# Substitutions in an antibody Fv against a YgjP-like metallopeptidase domain-containing protein

The target is a YgjP-like metallopeptidase domain-containing protein from an Acidobacteriota bacterium.

Target sequence: MQLPLVFDENPNQNPNENPCSNENQHAERRTLNAEPTHVLFVRHPRARRYILRVGDDGTVRVTVPRWGSKREARDFANGQRAWIERHLARLVVDRARRPPQLSRDDIAAGMARAKRELPPRLRELAALNGLAVARVSIRNQRWRWGSCNRGGHICLNWQLVAMPEWVRDYVLIHELMHLKRMDHSPRFWKLVAAACPAYREARAWLRAARSS

Starting heavy and light chains, each numbered sequentially: VH: DVQLQESGPSLVKPSQTLSLTCSVTGDSIISHNWSWIRKFPGNRLEYMGYVGINGRTIYNPSLKSRISITRDTSKNQYYLDLNSVTTEDTATYYCANAPPQYWGQGTLVTVSA VL: DIVLTQSPATLSVTPGNSVSLSCRASQSLGDILHWYQQKSHESPRLLIKYNKKLASGIPSRFRGRGRGTRFRLSINSVETEDFGMYFCQQDLQLTLTFGGGTKLEIK

The predicted pose of the binder on its target:
Amino acid sequence: MQLPLVFDENPNQNPNENPCSNENQHAERRTLNAEPTHVLFVRHPRARRYILRVGDDGTVRVTVPRWGSKREARDFANGQRAWIERHLARLVVDRARRPPQLSRDDIAAGMARAKRELPPRLRELAALNGLAVARVSIRNQRWRWGSCNRGGHICLNWQLVAMPEWVRDYVLIHELMHLKRMDHSPRFWKLVAAACPAYREARAWLRAARSS
Amino acid sequence: DVQLQESGPSLVKPSQTLSLTCSVTGDSIISHNWSWIRKFPGNRLEYMGYVGINGRTIYNPSLKSRISITRDTSKNQYYLDLNSVTTEDTATYYCANAPPQYWGQGTLVTVSA
Amino acid sequence: DIVLTQSPATLSVTPGNSVSLSCRASQSLGDILHWYQQKSHESPRLLIKYNKKLASGIPSRFRGRGRGTRFRLSINSVETEDFGMYFCQQDLQLTLTFGGGTKLEIK
Repeated sequence: MQLPLVFDENPNQNPNENPCSNENQHAERRTLNAEPTHVLFVRHPRARRYILRVGDDGTVRVTVPRWGSKREARDFANGQRAWIERHLARLVVDRARRPPQLSRDDIAAGMARAKRELPPRLRELAALNGLAVARVSIRNQRWRWGSCNRGGHICLNWQLVAMPEWVRDYVLIHELMHLKRMDHSPRFWKLVAAACPAYREARAWLRAARSS
Repeated sequence: DVQLQESGPSLVKPSQTLSLTCSVTGDSIISHNWSWIRKFPGNRLEYMGYVGINGRTIYNPSLKSRISITRDTSKNQYYLDLNSVTTEDTATYYCANAPPQYWGQGTLVTVSA
Repeated sequence: DIVLTQSPATLSVTPGNSVSLSCRASQSLGDILHWYQQKSHESPRLLIKYNKKLASGIPSRFRGRGRGTRFRLSINSVETEDFGMYFCQQDLQLTLTFGGGTKLEIK
């Protein structure tokens, strides 16, 4: 049983109607089956077509073109009901899979540990492989464990300290081998394999940790 | 001088949730990765899972639908919740860092009617 | 899951003699295997990490041997304090597993 879409006639009276903008901090709160989906219609003087958007907070908004009518906008939104429901359901799944939010103190503690442990280990591994590291930075990134630019600046994600030592060593060695080759060709992997014989297993570990 | 101490009930009835606390002294819980391990009668050890310094958890797949490991940094404690226990969950439960180097003393939990 | 098979289940030895405990893995671990000791009424203690690195405070009479799928823990000149359970453990996969243990007891 689907809830009907509820249309607001004119939301221009108070843009604070999105006072739930910070409700996204409560991402695990899914009251989908408790309330109908409200569709906000916003006329935009430069819009040339009806545009449906679903915000990260679950807000459903239709941009109405200058010549558009309320009747046509409602028909448009109703025609998109299946899409709206699928997109809202995907947002619920996506939020359930997000990593837990960390406090500022937790991140600061993790960064401090990483700054103590990772650069000395990186330089130790570099020396063992006849390499020198010009610059090392510790970053808080969501999408990568490390990087190396052509100037030899290596950036490492602080979250490496949450991994087993042998896995984090692989990441460090991976970035060190970029001091020799900036690609991921077979020759690059030959360098990595020589310095880190368990690199295939470390890559598998990292893939499994991402999907868990 | 990191020390860990398990606490919680020694007897749990089948179908209930087993809840244990690990209290950590000598270092901050937010500076390490923390795990739960159990030892069954007959000396078999099972790694149950851990919570990382980054707040992420990794669970033994055999327990994934029943286990939760959480932490409370203000109390310097982390927790094990194991749902829907059976007599097969009778074991000595240990908290430890990950990889395990510092271990608690262990607490025997018996699951029986 | 990686299965670790330890043998023998029980090993009786006279103090002063040397012993070797076996751990076999169901797939290659390289050197990513660890050894623990657990004496009666005590918590497990890390002896050796990564097959060959003695943990802090562990006597040199303990030594890891092997690689890949076949590992041994050697104890030269067993002392009375060495009796207890010994476990191997791998963390090559996300789910860490332990071997079934070997009990080292006085003959």

All structures and binding effects described here are predicted by computation, not measured in a laboratory.

1. Heavy R to I at position 56, light K to S at 52 and light L to T at 94 together weaken predicted affinity. Heavy 56 gives up a hydrogen bond to the target's A209 backbone, a possible cause. Light 94 keeps its partners, and light 52 has no lasting contact either way. The starting design stays.

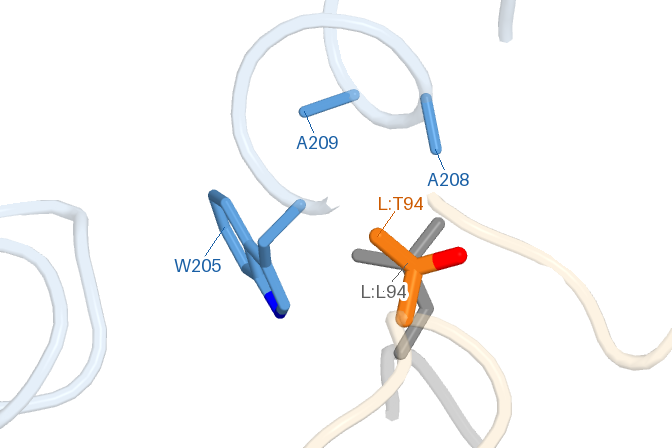
Light L to T at position 94, with the old side chain gray, the new one orange, and target W205, A208 and A209 blue. Each close-up shows one of several predicted models, with close polar atoms joined by dashes; only those that persist from model to model count as bonds in the text.

2. Bearing heavy G to L at position 55 and light G to Y at 30, the candidate is predicted to bind more strongly. Heavy L55 rests against target P100 and L102, which glycine only grazes. Light Y30 reaches target P197, A198 and E201, hydrogen-bonding to the last. Either side chain may help by covering unused surface, and both are carried forward.

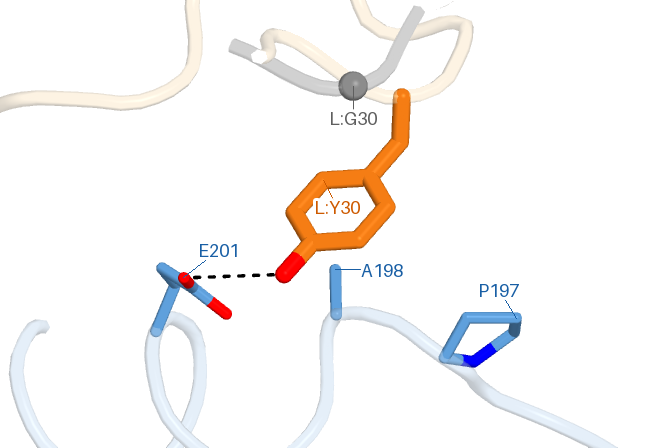
Light G to Y at position 30, with target P197, A198 and E201.

3. For light Y to W at position 50, binding is expected to fall. Tyrosine lies against target E165 and W166 and hydrogen-bonds to their backbone. Tryptophan keeps only the E165 packing, probably because it is bulkier and lacks the hydroxyl. Tyrosine stays.

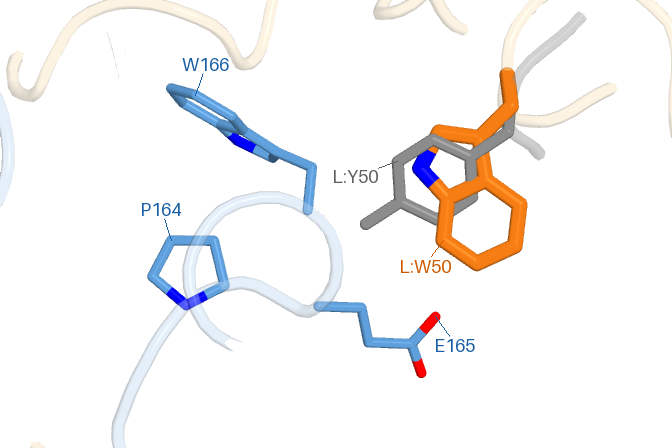
Light Y to W at position 50, with target P164, E165 and W166.

4. Light I to D at position 32 makes predicted binding much weaker. Isoleucine sits against target W166, where a charged carboxylate is presumably costly to bury. The candidate cannot be placed reliably on the target, so its contacts are unknown. It is dropped.

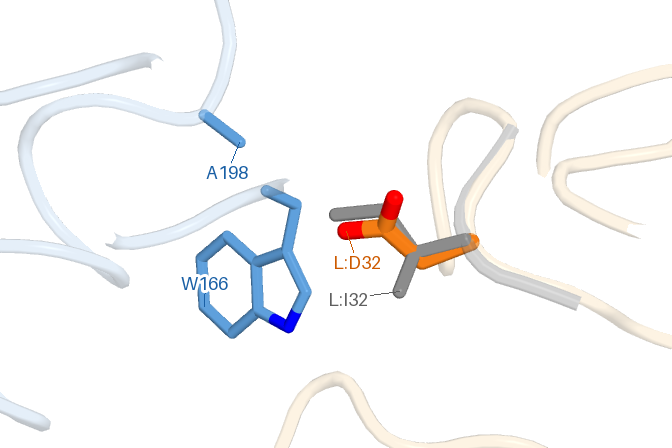
Light I to D at position 32, overlaid on the earlier pose, with target W166 and A198.

5. Should the binder carry heavy N to D at position 54, heavy R to F at 56 and light I to F at 32, its predicted affinity falls sharply. Heavy D54 adds a salt bridge to target R210, heavy F56 leans on that arginine, and light F32 adds target A198. However, light Y50 loses both hydrogen bonds to the target backbone, and heavy I53 leaves target A162. These losses may outweigh the gains, and nothing is kept.

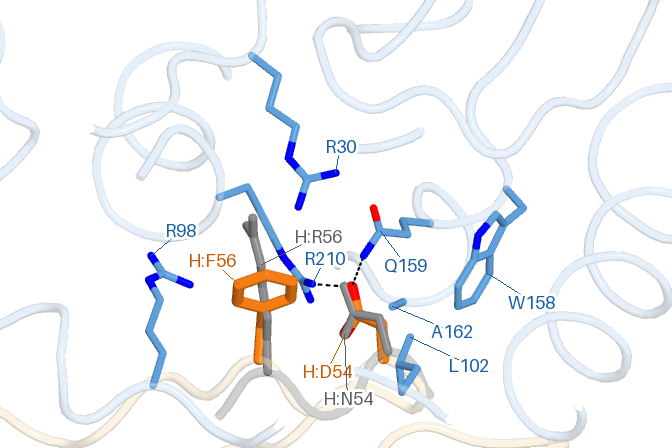
Heavy N to D at position 54 and R to F at 56, with target W158, Q159, A162 and R210.

6. Heavy I to R at position 53, light I to P at 32 and light Y to M at 50 greatly weaken predicted affinity. The original residues cover target W158 and W166, among others. Disturbing both hydrophobic patches is a plausible cause, but no dependable structure emerges to show it. All three are discarded.

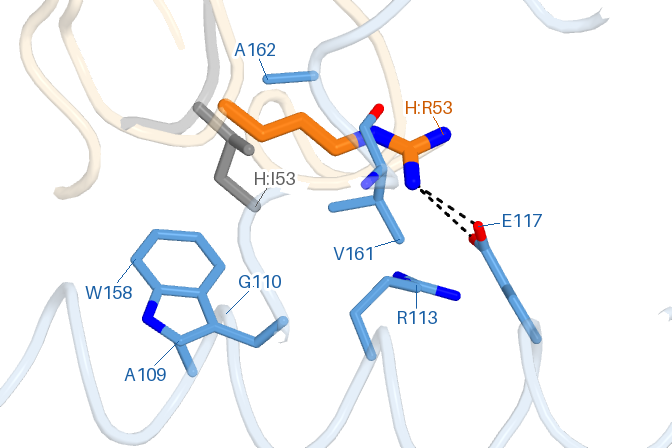
Heavy I to R at position 53, with target G110, W158 and A162.

7. Bearing light L to W at position 92, the candidate is expected to bind far less strongly. Tryptophan keeps leucine's contacts with target W166 and E201 and adds A198, but light Y30 loses its packing and hydrogen bond with E201. The larger ring seems to crowd its neighbour, and leucine stays.

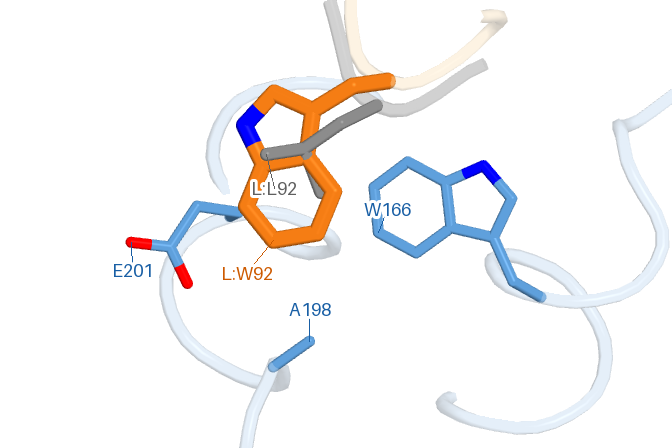
Light L to W at position 92, with target W166, A198 and E201.

8. For heavy I to F at position 58, binding is expected to rise. Isoleucine lies against target W205, whereas phenylalanine here only brushes target S212, so the contacts do not explain the gain. This candidate becomes the best design so far.

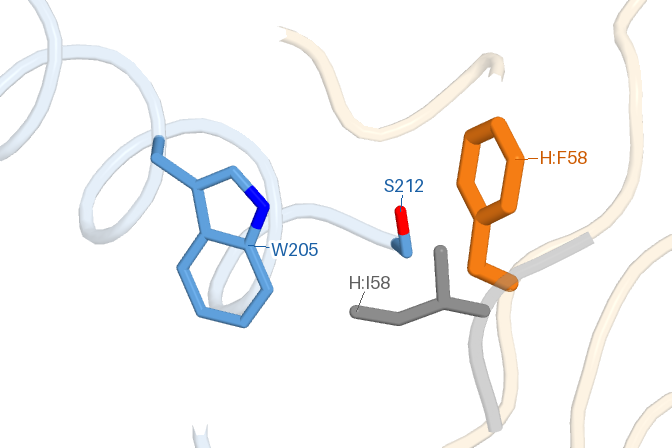
Heavy I to F at position 58, with target W205 and S212.

9. Light I to L at position 32, Q to W at 93 and L to I at 94 make predicted binding weaker. Light L32 still meets target W166, and light W93 gains target A204. However, light 94 loses target A208 and A209, and light Y50 loses its hydrogen bond to the W166 backbone. The effects cannot be separated, and the set is dropped.

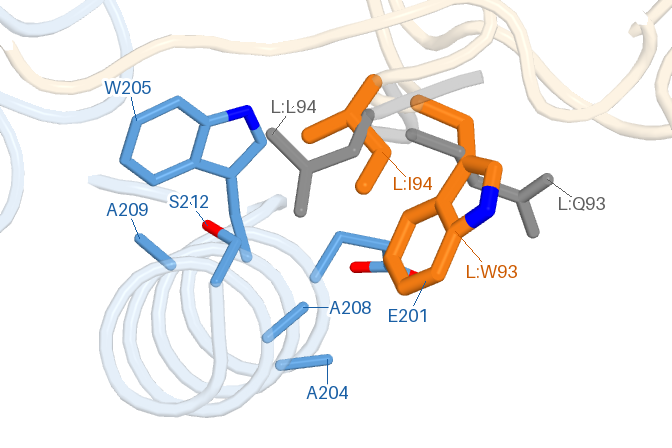
Light L to I at position 94 and Q to W at 93, with target A204, W205, A208 and A209.

10. Should the binder carry heavy S to N at position 31, heavy R to I at 56 and light L to T at 94, its predicted affinity rises. Heavy N31 keeps a backbone hydrogen bond to target R113 and adds a hydrogen bond to R116. Heavy 56 trades target P99 and R210 for A209, while light T94 retains only target W205. The last two substitutions also appear in candidate 1, but the backgrounds differ, so the asparagine's effect is not isolated. All three are carried forward.

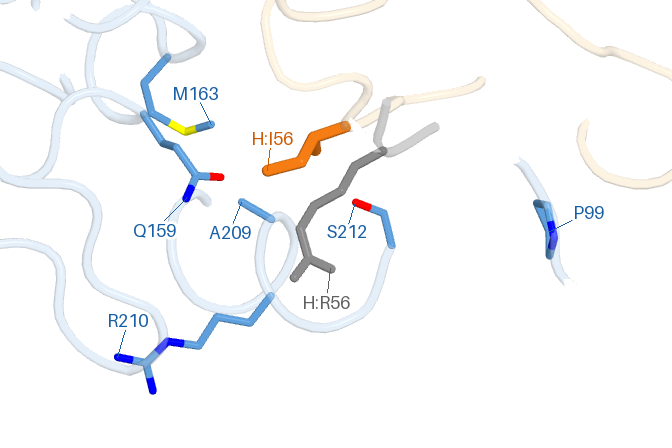
Heavy R to I at position 56, with target P99, A209 and R210.

11. Heavy I to W at position 53 and light I to L at 32 greatly weaken predicted affinity. Heavy 53 keeps target W158 but exchanges A162 for D106 and G110. Light L32 still touches target W166, yet light D91 and L92 lose backbone hydrogen bonds to target W205. The added bulk may shift the whole Fv, and neither substitution is kept.

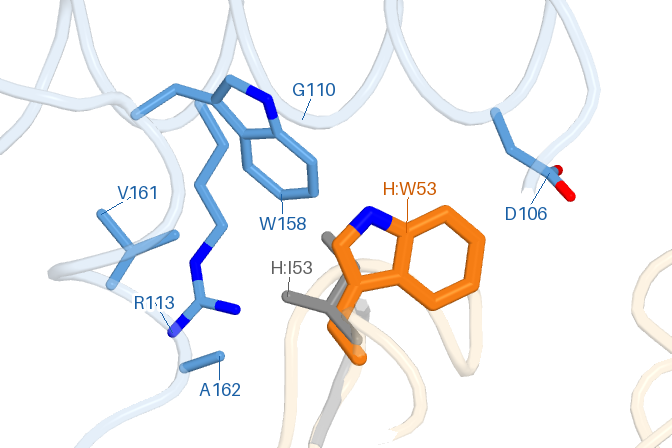
Heavy I to W at position 53, with target D106, G110, W158 and A162.

12. Bearing heavy N to G at position 33, Y to D at 50 and I to V at 56, the candidate is predicted to bind far less strongly. Hydrogen bonds to the backbone of target V161 and A162 vanish, along with these positions' packing against A162, W205 and A209. The smaller residues apparently cannot reach, and the best design so far stands.

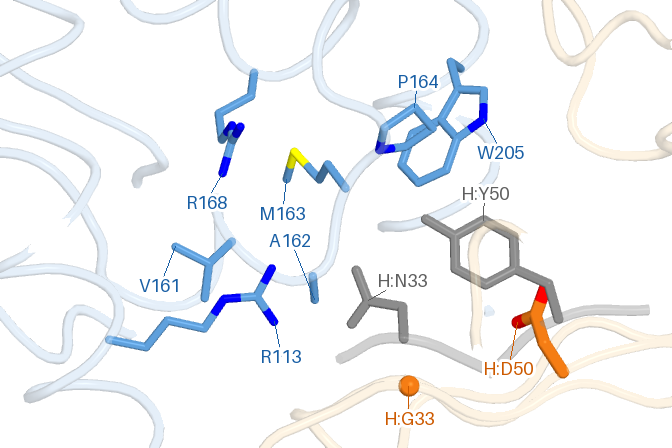
Heavy N to G at position 33 and Y to D at 50, with target V161, A162 and W205.

13. For heavy H to Q at position 32, binding is expected to fall. Both residues merely skim target R113, so the contacts offer no explanation. Histidine stays.

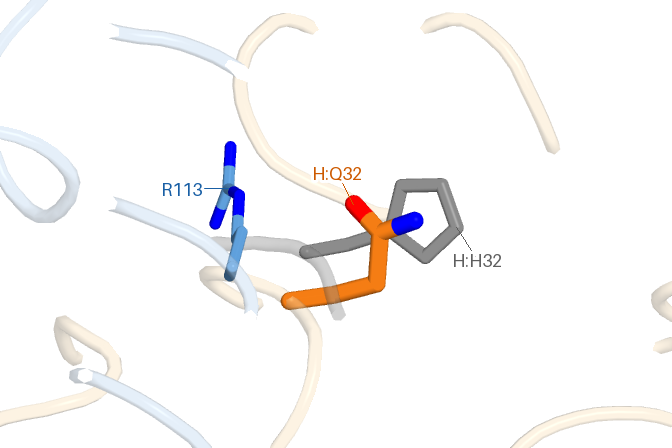
Heavy H to Q at position 32, with target R113.

14. Light Y to N at position 30, Y to W at 50 and T to G at 94 make predicted binding much weaker. Light N30 no longer reaches target E201, light W50 meets target E165 in place of W166, and light G94 scarcely touches target W205. Each loss may contribute, and the candidate is dropped.

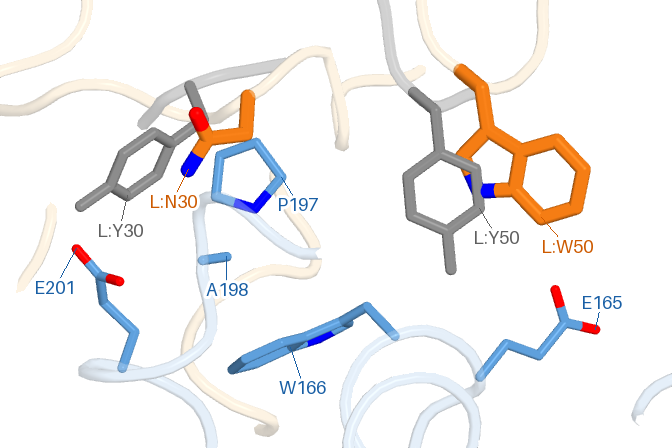
Light Y to N at position 30 and Y to W at 50, with target E165, W166, P197, A198 and E201.

Candidate 10 is the best overall and is predicted to bind far more strongly than the starting design. Its substitutions give heavy N31, L55, I56 and F58, and light Y30 and T94.

Final sequence: VH: DVQLQESGPSLVKPSQTLSLTCSVTGDSIINHNWSWIRKFPGNRLEYMGYVGINLITFYNPSLKSRISITRDTSKNQYYLDLNSVTTEDTATYYCANAPPQYWGQGTLVTVSA VL: DIVLTQSPATLSVTPGNSVSLSCRASQSLYDILHWYQQKSHESPRLLIKYNKKLASGIPSRFRGRGRGTRFRLSINSVETEDFGMYFCQQDLQTTLTFGGGTKLEIK

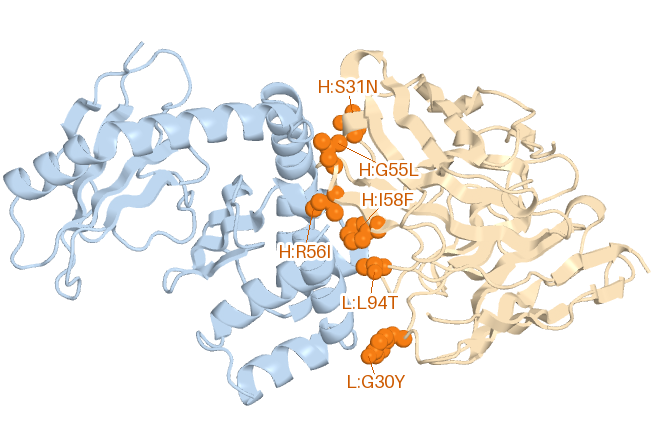
The final complex, with the target pale blue, the binder pale orange and the changed side chains as orange spheres.

The predictions favor a binder that covers three target tryptophans with closely fitting side chains. Target W158 takes heavy I53 and N54. Target W166 takes aliphatic light I32 and L92 and aromatic light Y50. Target W205 takes light T94 and L96 and the rings of heavy Y50 and F58, the latter also meeting target M163, A208 and A209 in the final complex.

Around this core, the favored design has hydrophobic side chains at heavy 55 and 56, and hydrogen bonds from light Y30 to target E201, heavy N31 to target R116 and heavy N33 to the target's V161 backbone. The predictions disfavor aspartate at light 32, tryptophan at light 50 or 92, and glutamine at heavy 32. Less certainly, because they appear only in combinations, larger residues at heavy 53 and smaller ones at heavy 33, heavy 50 or light 30 are also disfavored. New contacts seem most useful when they leave neighbouring hydrogen bonds intact.